Researcher: What surface does this minibinder cover on the bacterial aspartate/glutamate leucyltransferase?

Target sequence: MAGDLFDVPAECPYGLEQPAVYRQTWCPSLSGELFAGLLAAGYRRNGNTLYTMACPNCRGCVPIRLAVADFVANRNQRRVWRRNRDLIVSHGPLQVSEEKLALCERFLSRRYPERDIQRAQRRRLGGEQPFARAVEYYSGFFLSSITESYEVAYHLAGKLVGLAVIDLAPEACNAVYFYFDPELEKRSLGTMNILYLIELGKKIGCRYLYLGYWIEGVAAMSYKARFKPHQLLLAGRWQTVE

Starting binder: MKIRIATDFEVFKVESGKLVFIFVKPEDDDTAIVYIYIARRVFFEVDVEPTAYRAKKDGDIVEVEVPVND

Modelled complex:
């Protein structure tokens, strides 16, 4: 690891109209033990970038994890699991395909509506830039890692409907990203993915499943706190929320 | 660089470290639209440069010019 942290300004990744600052470094690789320690210290990764948030006007990004052995599914979570029993779940290396790019593009388009500048640039190229956002995400985040990383793919009747990027380290599993078919809202695939990763973590001996950040009052994040018990990193210590 | 491809999608890394995505969308029996994305790392970010043009097909094969710069 380079050891130097750089504060890099960016747009808020969670849609707030405030400047965000990533305190980050580029890292070619880390041992699983060191990576697990960094996760426990509140670091996250995007591709080969290790980071934490140092936003000047916001302290809302709180690291969240589950102790997988302590997790108890509620009634809704059990219903989601049963509803999705027809999914075929498979594991694989970090790898891109046209089908993955197409699904990722549909997910990103629904979640992050295109800005006028991006639309104007596409019109100059005949208005067609197939999978442009998905290509950006894959080239930046989903095809490289600093540790042992895998994809978890969800198929329904032979069609890819969800894809998770995860990291595996001693005693830790890290949920990096999950994209899914937005037309399957009633299946609650975000919840299904976390339920599957909890079971996977139990099977492979992970003590903790890291779920990134939780932000109070952000609807897209609120579902993470419904998995109980969970732990939040507050003032440098992991605190259990029953 | 010039390459000949017979698929609708290719991805590869060139020696400079850039990642290239190529999509071939058939237009008719003799032509296709080729979309190329060249992704490079600029410090902590990735810059993706798009290019598109119409190309001639030879059966299922399209000769693609990839505008990679050193």

Modeller: Its strands lie across target helices bearing Leu101 and Val135 and the loop around Pro130, while a binder loop reaches Phe6 and Trp26 on the target's strands. All structures and outcomes here come from computation, not experiment.

Researcher: Take binder changes Lys25→Gln/Tyr37→Gln/Phe44→Trp. Lys25 pairs with target Glu128, strand residue Tyr37 hydrogen-bonds to the Gln129–Pro130 backbone, and loop residue Phe44 contacts Phe6, Val8 and Gln24–Trp26.

Modeller: The modelled interface deteriorates. The salt bridge goes, Gln37 keeps hydrogen bonds but loses target Ala132, and Trp44 retains only Phe6 and Val8. Poorer packing may be responsible. The starting design remains our template, the best so far.

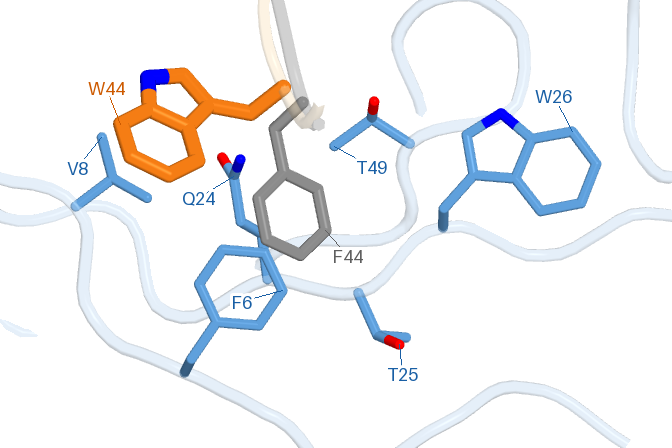
Phe44→Trp near target Phe6, Val8 and Trp26, with the old side chain gray, the new orange and target residues blue. Here and below, any dashes link polar atoms that lie close in one sampled model; the description keeps to bonds found in a majority of the models.

Researcher: And Phe9→His/Leu19→Ser/Phe23→Trp? From the binder's strands, Phe9 contacts target Ser97, Glu98 and Leu101; Leu19 meets Ser139; Phe23 covers Leu101, Phe131 and Val135.

Modeller: A large predicted loss, with no reliable placement of the binder. Added polarity and bulk may disrupt the packing around target Leu101.

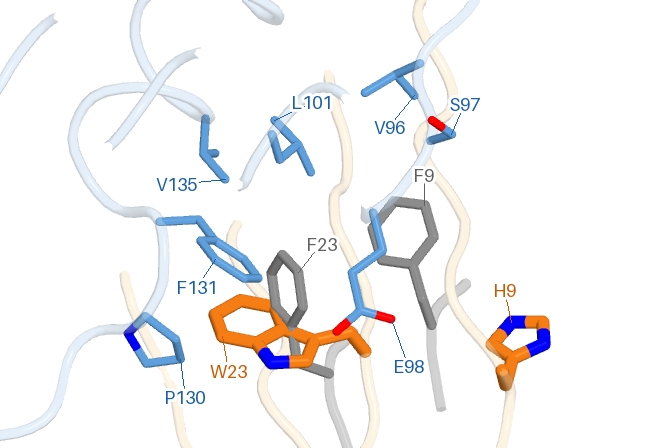
Phe23→Trp and Phe9→His, overlaid on the template pose near target Leu101 and Phe131.

Researcher: What about Thr7→Lys/Phe21→Tyr? Loop residue Thr7 has no lasting contact; Phe21, on the third strand, touches target Val96, Leu101, Val135 and Ser139.

Modeller: Predicted binding is improved, and this becomes the template. Tyr21 keeps the hydrophobic contacts and hydrogen-bonds to target Ser139's side chain and backbone. Lys7 finds no partner, so the hydroxyl is the likelier cause, though neither change appears alone.

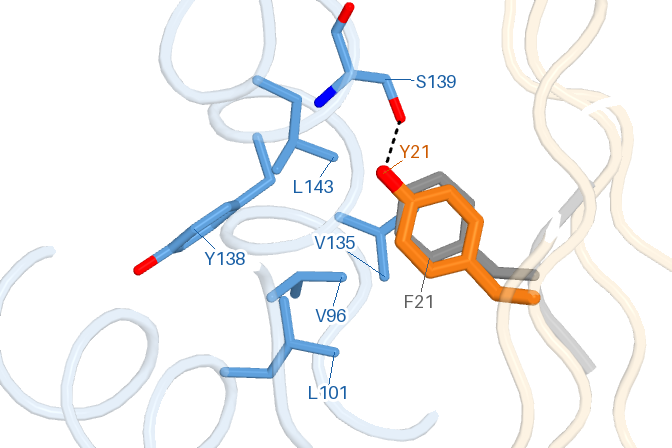
Phe21→Tyr beside target Val96, Val135 and Ser139.

Researcher: Consider Leu19→Gln/Lys25→Trp/Ala39→Tyr, all on strands. Leu19 contacts target Ser139, Ala39 grazes it, and Lys25 pairs with Glu128.

Modeller: Predicted binding is sharply reduced, and no dependable arrangement emerges. Tryptophan cannot form the salt bridge, and the new rings might crowd the interface.

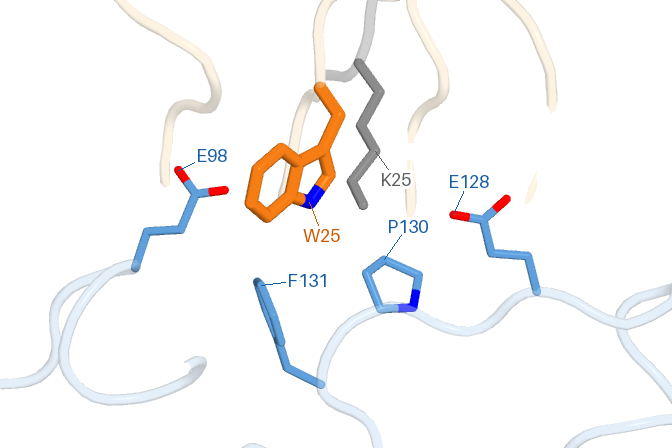
Lys25→Trp, overlaid on the template pose near target Glu128 and Pro130.

Researcher: How about Asp8→Thr/Phe9→Val/Val46→Thr? Loop residue Asp8 sits near the target's similarly charged Glu98, Phe9 spans Ser97, Glu98 and Leu101, and strand residue Val46 meets Ser139 and Gly140.

Modeller: The combination is predicted to be deleterious. Thr8 removes the like charge and Thr46 adds target Glu136, but Val9 reaches only Glu98. Losing the ring's coverage probably outweighs the rest.

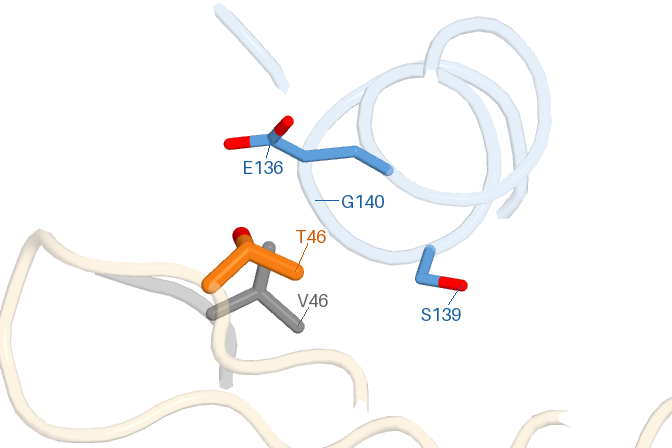
Val46→Thr beside target Glu136, Ser139 and Gly140.

Researcher: And Asp8→Phe/Tyr21→Arg? Asp8 neighbours target Glu98, while Tyr21 bonds to Ser139 amid Val96, Leu101 and Val135.

Modeller: The modelled interface deteriorates badly, leaving the binder's position uncertain. Arginine plausibly puts charge into a greasy site suited to a ring.

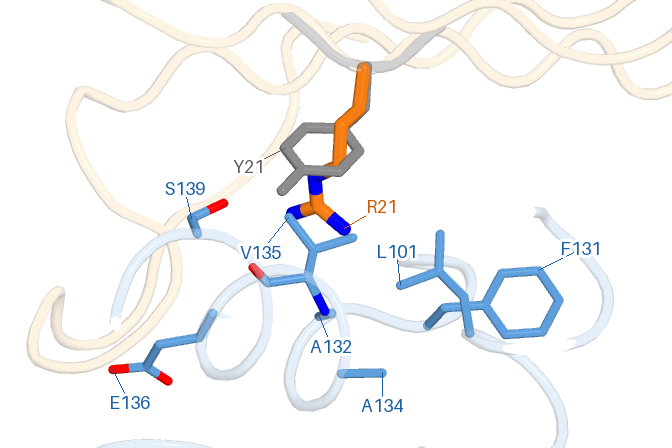
Tyr21→Arg, overlaid on the template pose near target Leu101, Val135 and Ser139.

Researcher: What happens with Tyr37→Leu/Phe43→Trp? Tyr37 bonds to target Pro130's backbone and touches Ala132 and Val135; loop residue Phe43 has no stable partner.

Modeller: There is a large predicted loss. Leu37 touches only Val135, and Trp43 gains nothing. The binder shifts, losing contacts from Phe23, Lys25 and Phe44. Tyrosine's reach and hydroxyl may help hold it in place.

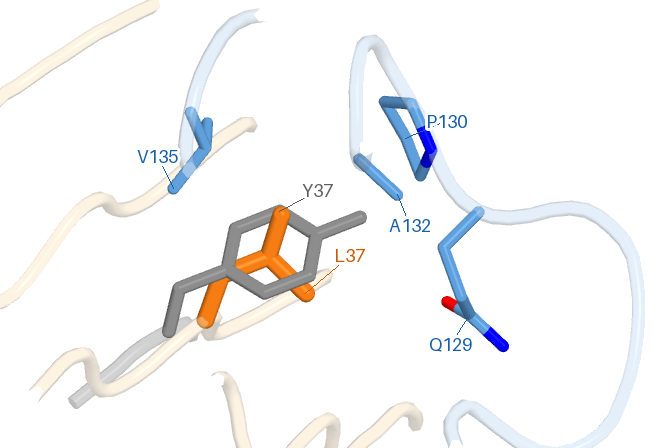
Tyr37→Leu near target Pro130, Ala132 and Val135.

Researcher: Then Asp8→Gly/Tyr37→Asp, replacing the acid near target Glu98 and the ring bonded to Pro130?

Modeller: Predicted binding is greatly reduced, without a trustworthy binding mode. A short, charged aspartate seems ill suited both to reaching that backbone and to covering target Val135.

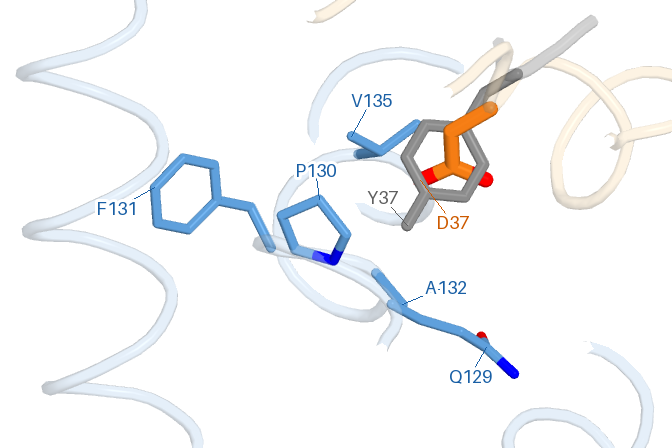
Tyr37→Asp, overlaid on the template pose near target Pro130 and Val135.

Researcher: What of Leu19→Met/Tyr35→His? Leu19 touches target Ser139; Tyr35, on the fourth strand, bonds to Glu128 and rests against Pro130.

Modeller: The modelled interface deteriorates. Met19 adds target Leu143, but His35 keeps only Pro130. A smaller, more polar ring may cover this loop less well.

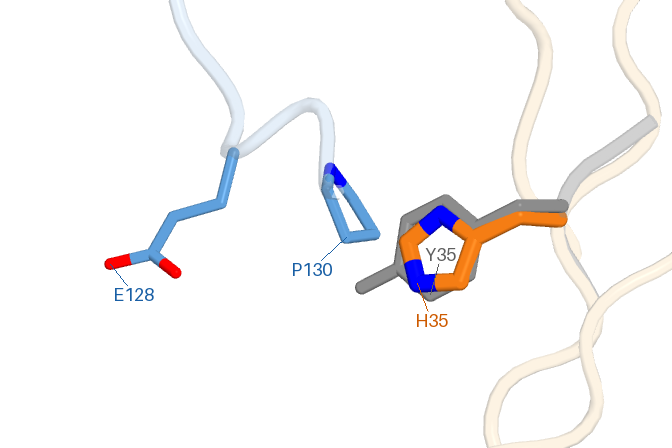
Tyr35→His beside target Glu128 and Pro130.

Researcher: Take Asp8→Leu/Phe23→Ile/Tyr35→Phe. Asp8 lies near target Glu98, Phe23 covers Leu101, Phe131 and Val135, and Tyr35 engages Glu128 and Pro130.

Modeller: A predicted gain, giving a new template. Leu8 removes the like charge, Ile23 contacts target Pro130 and Phe131, and Phe35 meets Gln129 and Pro130. Binder Tyr37 and Thr51 gain hydrogen bonds to the backbone of Ala132 and Gln129, respectively. A closer fit along this loop apparently offsets losing both the hydrogen bond and Lys25's salt bridge to Glu128, though no single change can be credited.

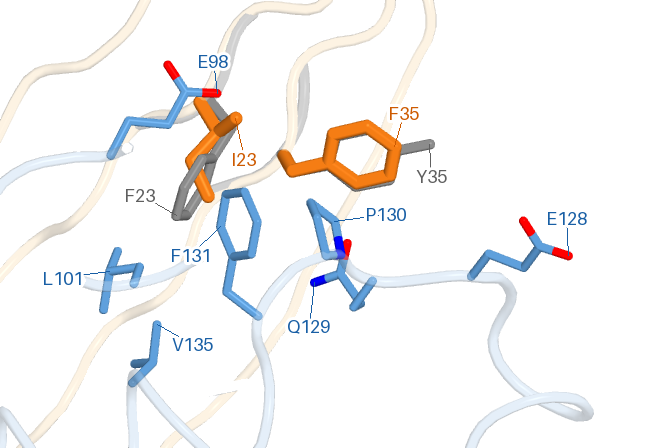
Phe23→Ile and Tyr35→Phe near target Gln129, Pro130 and Phe131.

Researcher: And Tyr37→His/Phe43→Trp? Tyr37 now bonds to the backbone of target Pro130 and Ala132, also touching Gln129 and Val135; Phe43 skims Trp26.

Modeller: This is predicted to be strongly deleterious. His37 retains just Val135, while Trp43 stays marginal. Histidine is probably too short to replace tyrosine's backbone bonds.

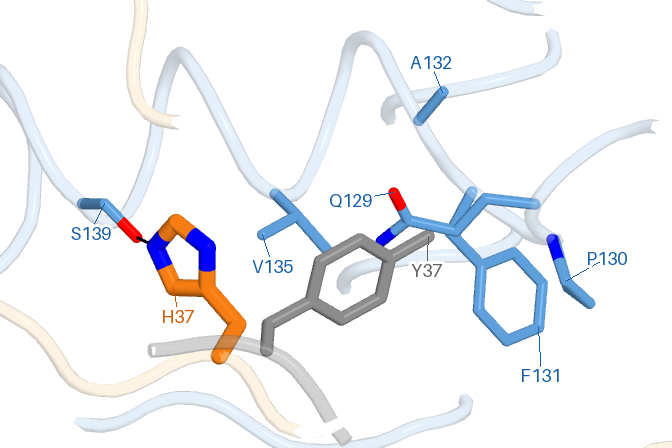
Tyr37→His near target Pro130, Ala132 and Val135.

Researcher: What about Leu8→Asp/Ile23→Phe/Ile36→Val? Leu8 grazes target Glu98, Ile23 contacts Pro130 and Phe131, and strand residue Ile36 brushes Gln129.

Modeller: Predicted binding is reduced. Phe23 adds target Leu101 and Val135, while Asp8 and Val36 remain peripheral, so contacts don't explain the result. The restored negative charge near Glu98 might contribute.

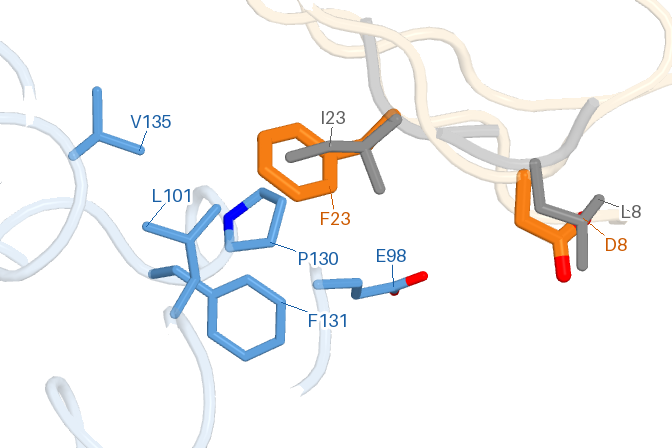
Ile23→Phe and Leu8→Asp near target Glu98, Leu101 and Phe131.

Researcher: How does Phe9→Tyr/Leu19→Thr fare? Phe9 covers target Val96–Glu98 and Leu101; Leu19 only skirts Ser139 and Leu143.

Modeller: The modelled interface deteriorates severely. Tyr9 loses Val96 and Leu101, Thr19 stays marginal, and the backbone bonds to target Ala132 and Gln129 vanish. The hydroxyl may draw the ring off its hydrophobic partners.

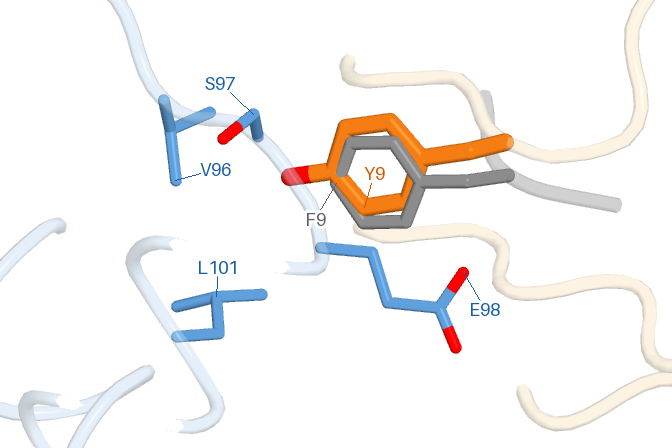
Phe9→Tyr beside target Val96, Glu98 and Leu101.

Researcher: And Phe9→Val/Ile36→Leu/Tyr37→Phe? Phe9 covers the target's Leu101 patch, Ile36 brushes Gln129, and Tyr37 bonds to Pro130 and Ala132.

Modeller: A heavy predicted loss, with no convincing docked position. Removing Phe9's ring and Tyr37's hydroxyl probably weakens separate anchors at once.

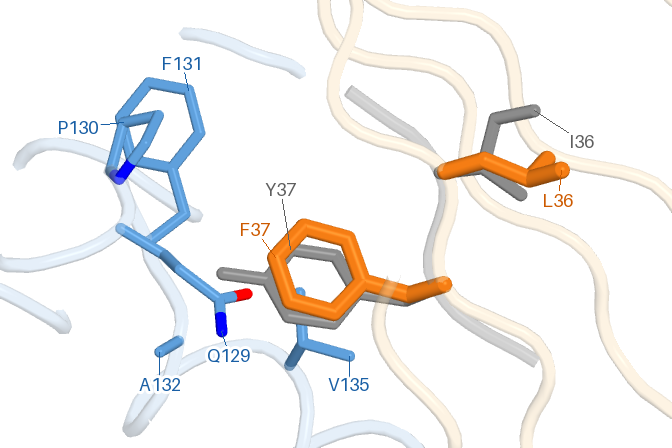
Tyr37→Phe and Ile36→Leu, overlaid on the template pose near target Gln129, Pro130 and Ala132.

Researcher: What about Ile33→Glu/Val34→Ala/Phe35→Thr, along the fourth strand? Only Phe35 steadily touches the target, at Gln129 and Pro130.

Modeller: These changes are predicted to be deleterious. Glu33 and Ala34 make no lasting contact, and Thr35 keeps only Pro130. Binder Tyr37 trades its bond to target Ala132 for one to Gln129, and Thr51's bond disappears. A large ring at 35 may help seat this strand.

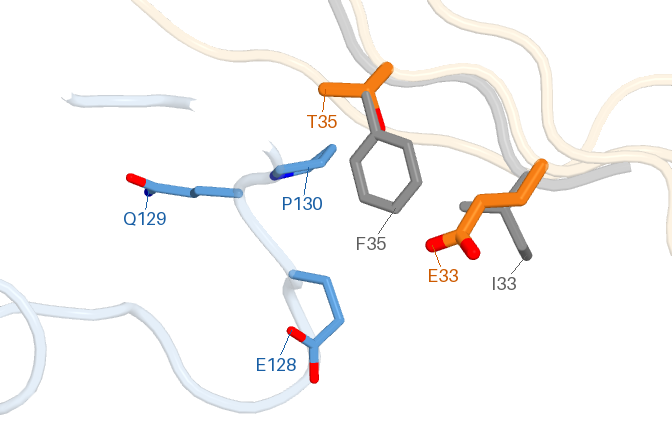
Phe35→Thr and Ile33→Glu near target Glu128, Gln129 and Pro130.

Researcher: Which design comes out best overall?

Modeller: The template carrying Thr7→Lys/Asp8→Leu/Phe21→Tyr/Phe23→Ile/Tyr35→Phe, whose interface is confidently predicted: MKIRIAKLFEVFKVESGKLVYIIVKPEDDDTAIVFIYIARRVFFEVDVEPTAYRAKKDGDIVEVEVPVND

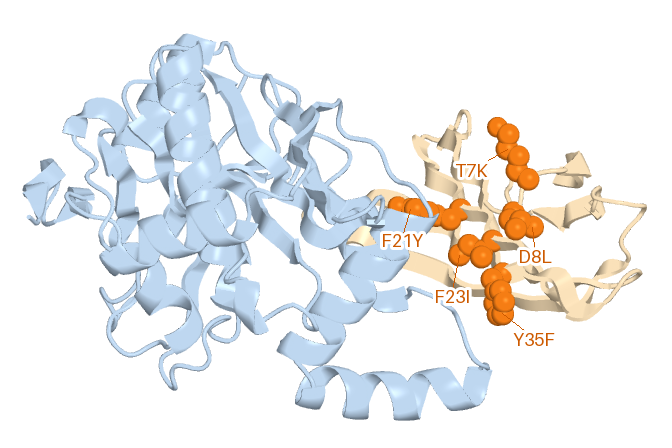
The final complex, with the target pale blue, the binder pale orange and side chains differing from the start as orange spheres.

Researcher: So what does this target want from a binder?

Modeller: The predictions favor Phe9 against target Val96 and Leu101, Tyr21 bonding to Ser139, and Tyr37 bonding to the Pro130 and Ala132 backbone. They also favor nonpolar Ile23 and Phe35 around target Pro130, Phe44 against Phe6 and Trp26, and perhaps an uncharged residue at binder position 8. The salt bridge to target Glu128 appears dispensable. They argue against charge at binder position 21, smaller side chains at 35, and replacing Phe9 or Tyr37 even with similar rings. Because the changes come in groups, each preference remains an inference.